# Tuning a nanobody against a Cupriavidus DUF2188 protein

The target is a DUF2188 domain-containing protein from an unclassified Cupriavidus, and the sequence here may be just one domain of it. The site covers one face of a helix and the strands beside it.

Target sequence: MTCKANVHVIPHGKGWDVRQDGAAGARFHYDTMEDAIKAGTALAEREKVELMVHGMNGQLRFSSNMKH

Starting nanobody (VHH): QVKLQESGGGLVQPGESLTLSCAVSVRIFSSSTLGWYRQAPGKQREMVASISPGGFILYLDSVKGRFTVSRDNTKNTVKLQMNSLKPEDTAIYYCNAAAEEYGPLEFYWGQGTQVTVSS

Numbering runs sequentially along each chain rather than following an antibody scheme. All structures and shifts in binding are computed, not measured.

At the start, binder I57, Y59 and D61 pair backbone to backbone with target N65, S63 and R61. The binder's F56 and L58 side chains lie against the target beside this pairing, while its S52 and E100 reach target E45 and K38 on the helix.

## The strand pairing and the neighboring helix

Once L58N is introduced in CDR2, the nanobody is predicted to become a far weaker binder. The leucine rests against target L51, S63 and S64, whereas the asparagine candidate cannot be placed reliably. A polar amide is probably a poor fit for a spot that covers a target leucine. The starting design remains the running best.

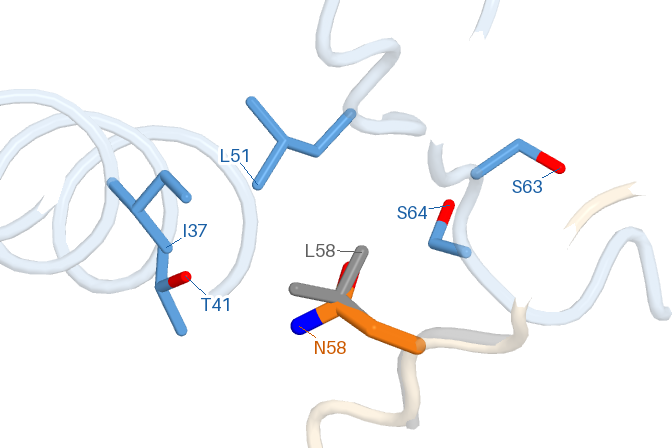
L58N laid onto the earlier design's pose, with the old side chain in gray, the new one in orange, and target I37, T41, L51, S63 and S64 in blue. Only one of the repeated predictions is pictured each time, with dashes for its possible hydrogen bonds; the description keeps to bonds found in a majority of the models.

Carrying T33L in CDR1, the binder forms a stronger predicted interaction than the running best. Threonine has no consistent partner, but leucine lies against target K38, plausibly using the hydrocarbon stretch of the lysine as a nonpolar surface. Binder F107 also gains contact with target E34. T33L is carried forward.

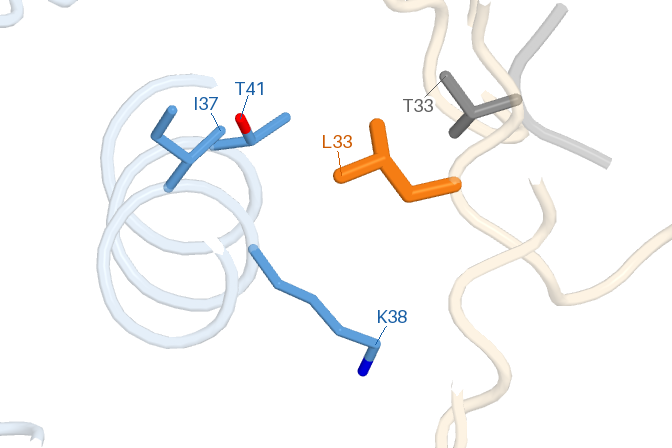
T33L with target I37, K38 and T41.

Next to the running best, the A98E variant is predicted to bind far worse. This CDR3 alanine only grazes target K38, and with glutamate no dependable complex emerges. A salt bridge might look possible, but the helix also carries target E34 and D35, which may repel another acid. The change is dropped.

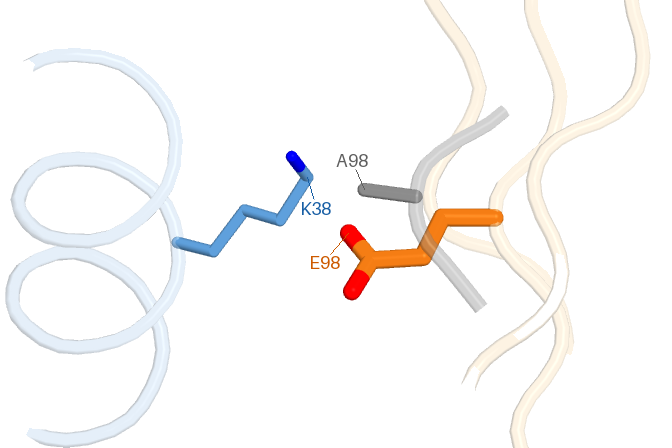
A98E with target K38.

## CDR2 between helix and strands

For F56L/L58I, computed binding is much lower. Binder F56 spans target T41, A44, E45, L51 and S64, and leucine keeps only T41 and S64. At binder position 58, isoleucine loses the contact that leucine now makes with target F62. A new hydrogen bond from the binder's G55 backbone to target E45 does not make up the difference. Thinner packing is the likely cause, though neither change can be blamed alone, and both are discarded.

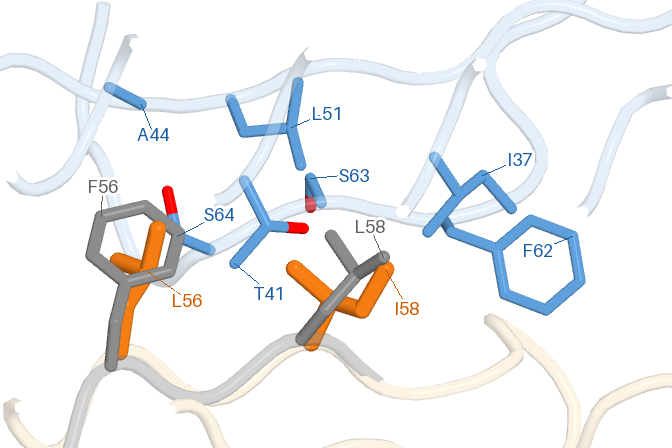
F56L/L58I with target I37, T41, A44, L51, F62, S63 and S64.

Once S52G is introduced, the binder becomes much weaker in the prediction. Serine hydrogen-bonds to target E45, which glycine hardly reaches. The binder's G55 backbone picks up that glutamate and its F56 gains target E50, yet these seem to be poor substitutes for the hydroxyl. Glycine may also loosen the loop. S52 stays.

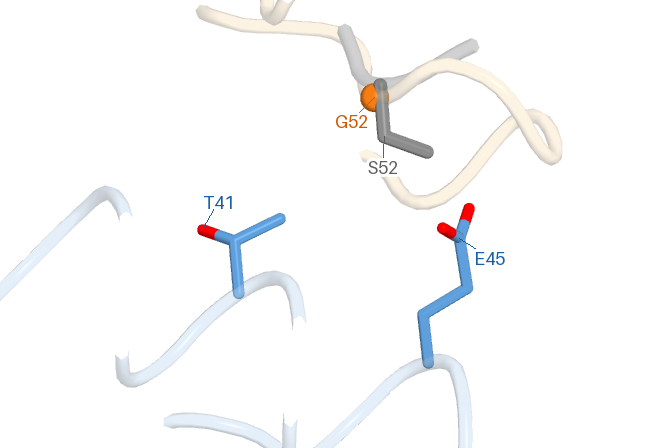
S52G with target T41 and E45.

Carrying S52K, the binder is expected to interact far more weakly than the running best. Lysine could in principle pair with target E45, but this candidate has no trustworthy bound structure. The space where serine makes its hydrogen bond is probably too tight for a long side chain, even one of complementary charge. Serine is kept.

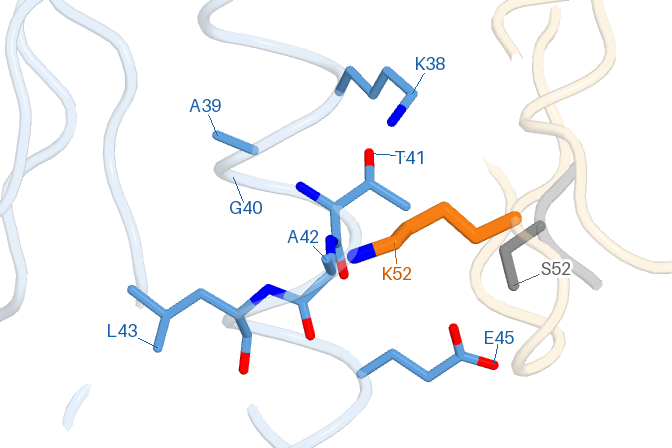
S52K laid onto the earlier design's pose, with target helix residues including K38, T41, A42 and E45.

Next to the running best, the F56Y/A98N variant binds better in the model. Tyrosine keeps the phenylalanine's packing, adds target M66, and forms hydrogen bonds to target S64 and the backbone of target V49 and L51. That suits a ring tipped with a hydroxyl, which can both donate and accept. In CDR3, N98 turns a glancing contact with target K38 into packing and a hydrogen bond. This candidate cannot divide the credit between the changes, and both are carried forward.

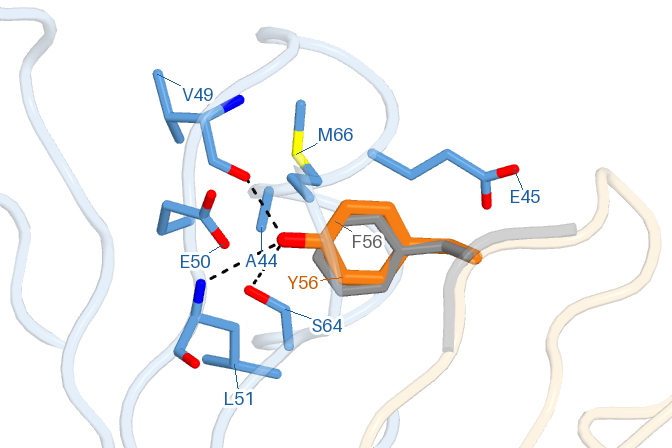
F56Y with target A44, E45, V49, E50, L51, S64 and M66.

For Y56M, predicted binding is lower. Methionine still covers target T41, A44, E45 and L51 and adds E50, but it gives up target S64 and M66 along with the tyrosine's hydrogen bonds. The backbones of binder G54 and G55 gain bonds to target E45. A flexible nonpolar chain apparently does only part of the tyrosine's job, so Y56 stays.

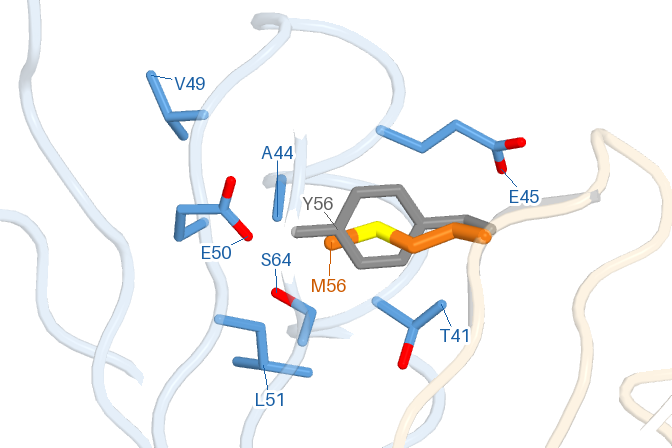
Y56M with target T41, A44, E45, V49, E50, L51 and S64.

Once G55R/Y56K is introduced, the nanobody is modelled as a far weaker binder. Arginine only brushes target E45, as glycine does. Lysine keeps a bond to the target V49 backbone and forms a salt bridge with target E50, but loses target L51, S64 and M66. Binder Y59 also leaves target N65, and binder K64 loses its bond to the target S64 backbone. The charge pair seemingly cannot repay these losses, and neither change is kept.

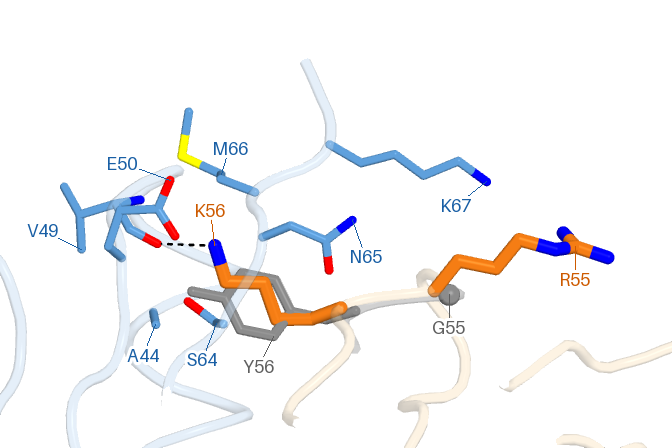
G55R/Y56K with target A44, V49, E50, S64, N65, M66 and K67.

## CDR3 at the helix and CDR2 along the strand

Carrying N98F, the binder forms a far weaker computed interaction than the running best. Asparagine hydrogen-bonds to target K38, while the phenylalanine candidate finds no convincing placement. A rigid nonpolar ring may be too bulky for this charged patch of helix. N98 is retained.

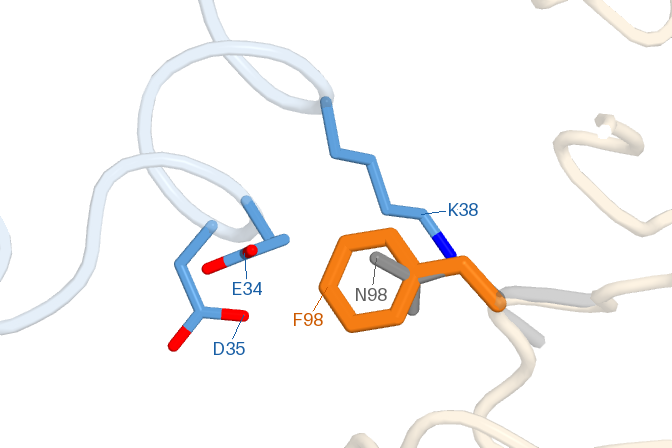
N98F laid onto the earlier design's pose, with target E34, D35 and K38.

Next to the running best, the Y59K variant is predicted to bind about equally well. The backbone pairing with target S63 survives, although the ring's contact with target N65 goes, as does the bond from binder K64 to the target S64 backbone. This suggests that the position works mainly through its main chain. With no gain, Y59 remains.

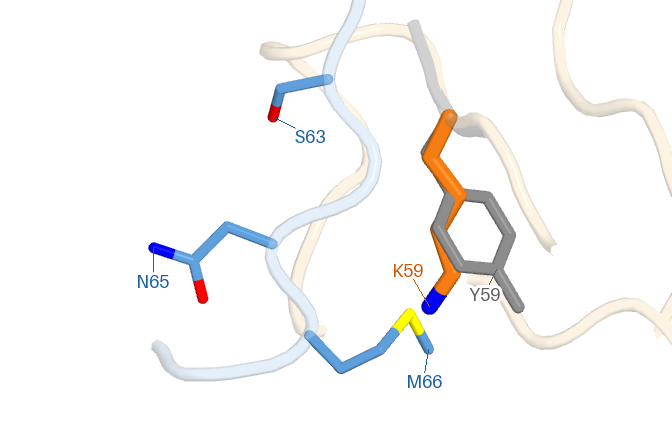
Y59K with target S63, N65 and M66.

For S52T/Y56I, expected binding is much lower. The original residues hydrogen-bond to target E45, V49, L51 and S64, and the new complex is too uncertain to assign contacts. Threonine keeps a hydroxyl but adds a methyl that may crowd the helix, and isoleucine has neither ring nor hydroxyl. Either could be responsible, and both are set aside.

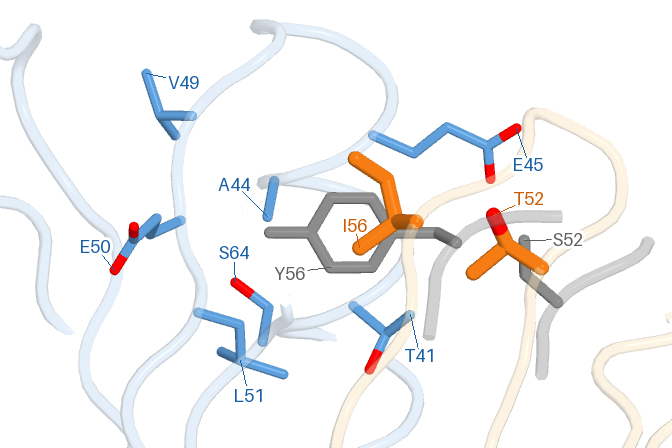
S52T/Y56I with target T41, A44, E45, V49, E50, L51 and S64.

Once Y56A/Y59H is introduced, the binder is predicted to become far weaker. No reliable arrangement on the target is found. Alanine is too short to bridge target T41 and S64 as tyrosine does, whereas histidine could still offer its backbone to target S63. Since binder position 59 tolerates lysine, Y56A is the likelier cause, though it is not tested alone. The running best is unchanged.

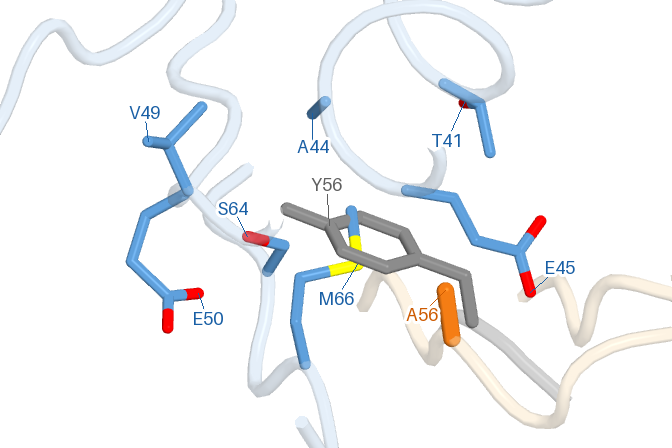
Y56A with target T41, A44, E45, V49, E50, S64 and M66.

Carrying A99N in CDR3, the binder forms a modelled interaction that roughly matches that of the running best. Alanine and asparagine alike only skim target K38, so the amide appears to find nothing useful at this edge of the interface. A99 is kept.

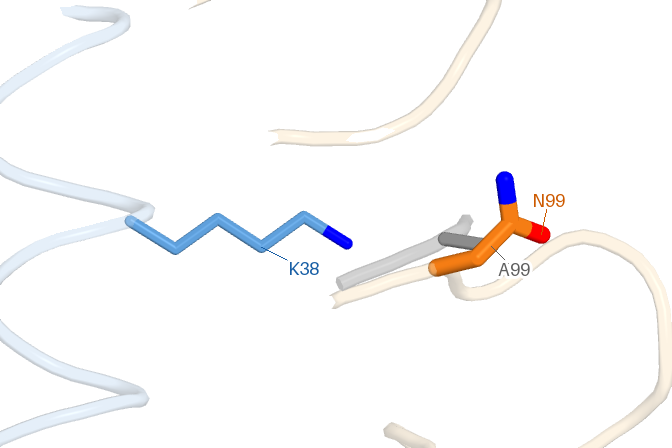
A99N with target K38.

## The CDR2 turn

Next to the running best, the G54A variant is predicted to bind worse. Both residues make only marginal contact with target E45, so the contacts do not explain the loss. One possibility is that the turn needs a backbone shape that glycine adopts more easily. G54 stays.

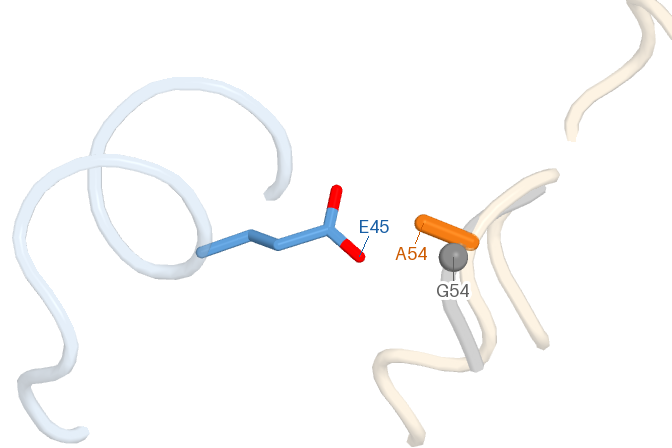
G54A with target E45.

For G55K/Y56H, computed binding is far lower. Binder G55 sits at the fringe of target E45 and binder Y56 is extensively engaged, but their replacements give no credible complex. Histidine is aromatic yet shorter than tyrosine and may miss the backbone of target V49 and L51, while lysine may strain the turn. The effects cannot be separated, and the pair is dropped.

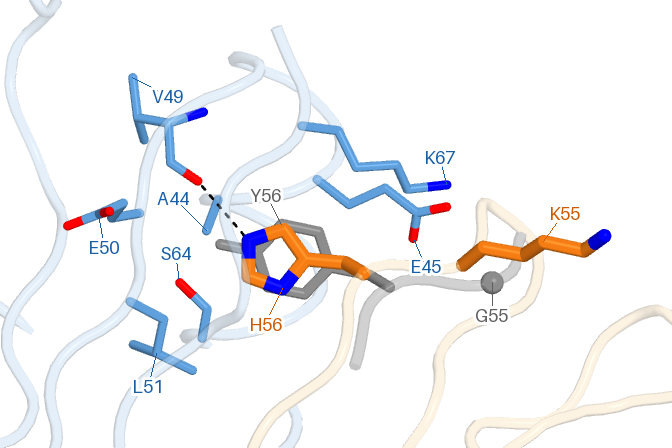
G55K/Y56H with target A44, E45, V49, E50, L51, S64 and K67.

## The nonpolar patch and its rim

Once L33E/L58T is introduced, the nanobody is expected to be a much weaker binder. In the running best, binder L33 leans on target K38, and binder L58 sits among target I37, L51, F62 and S63. The candidate's placement is unresolved, so there is no evidence that glutamate pairs with the lysine. Lost nonpolar packing is a reasonable explanation, consistent with L58N, and both leucines stay.

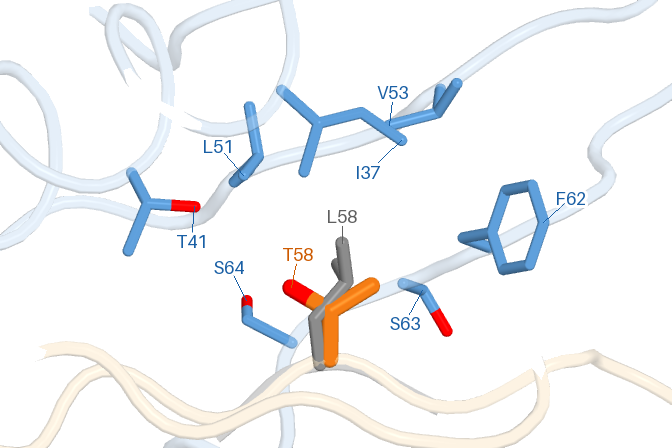
L58T laid onto the earlier design's pose, with target I37, T41, L51, V53, F62, S63 and S64.

Carrying I57Q in CDR2, the binder forms a stronger predicted interaction than the running best. Both residues make the same backbone pairing with target N65, so the contacts leave the gain unexplained. Side chains alternate direction along a strand, and this one may face solvent, where glutamine would be more comfortable. I57Q is carried forward.

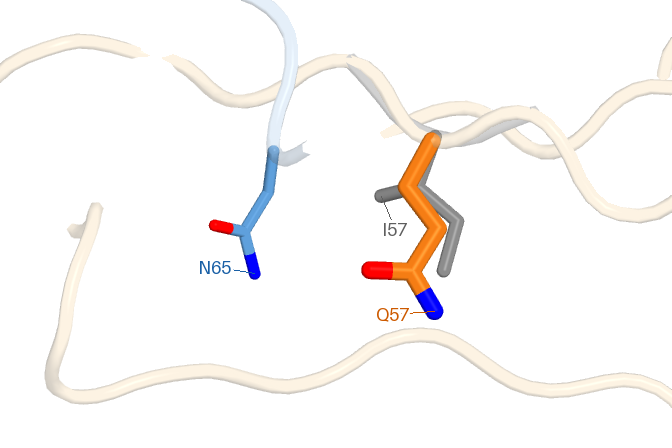
I57Q with target N65.

Next to the running best, the N98Q variant binds about equally well in the prediction. Binder N98 now rests against target K38 and hydrogen-bonds to it through its own backbone, whereas glutamine only lightly touches target E34 and K38. Those asparagine contacts therefore seem dispensable, but the change offers no gain and is not adopted.

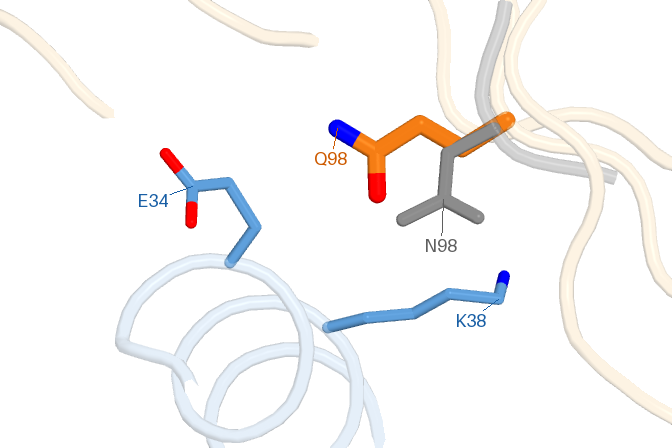
N98Q with target E34 and K38.

## What this target wants from a binder

The overall best design carries T33L/F56Y/I57Q/A98N. It is predicted to bind far better than the start, with a confidently modelled interface.

Final sequence: QVKLQESGGGLVQPGESLTLSCAVSVRIFSSSLLGWYRQAPGKQREMVASISPGGYQLYLDSVKGRFTVSRDNTKNTVKLQMNSLKPEDTAIYYCNANAEEYGPLEFYWGQGTQVTVSS

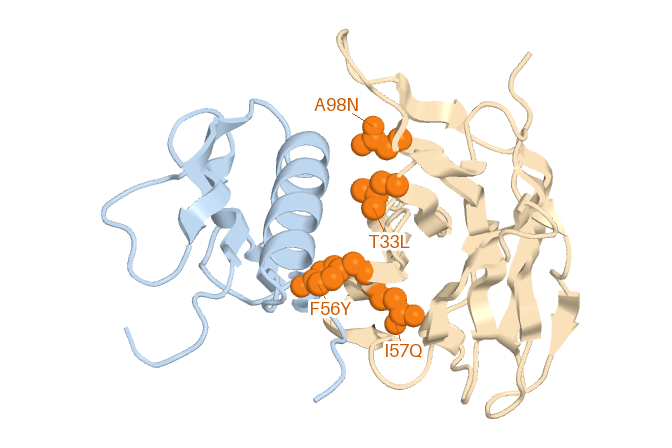
The whole final complex, with the target in pale blue, the binder in pale orange and the side chains that differ from the start as orange spheres.

The predictions favor an interface built around CDR2. Binder position 56 does best as tyrosine, whose ring fits between helix and strand while it hydrogen-bonds to target V49, L51 and S64. Position 58 favors leucine against the nonpolar patch of target I37, L51, V53 and F62, with binder M47 and L60 alongside. Position 52 favors a small serine directed at target E45, and position 54 prefers glycine to alanine.

Binder positions 57, 59 and 61 hold the target's edge through their backbones, which seems to leave some freedom in the side chains: glutamine is favored over isoleucine at 57, and lysine is tolerated at 59. Near target K38, the predictions favor leucine at binder position 33 and accept either asparagine or glutamine at 98.

On the binder, they argue against smaller or non-aromatic residues at 56, polar residues at 58, and glutamate or a bulky ring at 98. They also discourage adding a charge simply because the opposite charge is nearby, since no such candidate improves predicted binding here.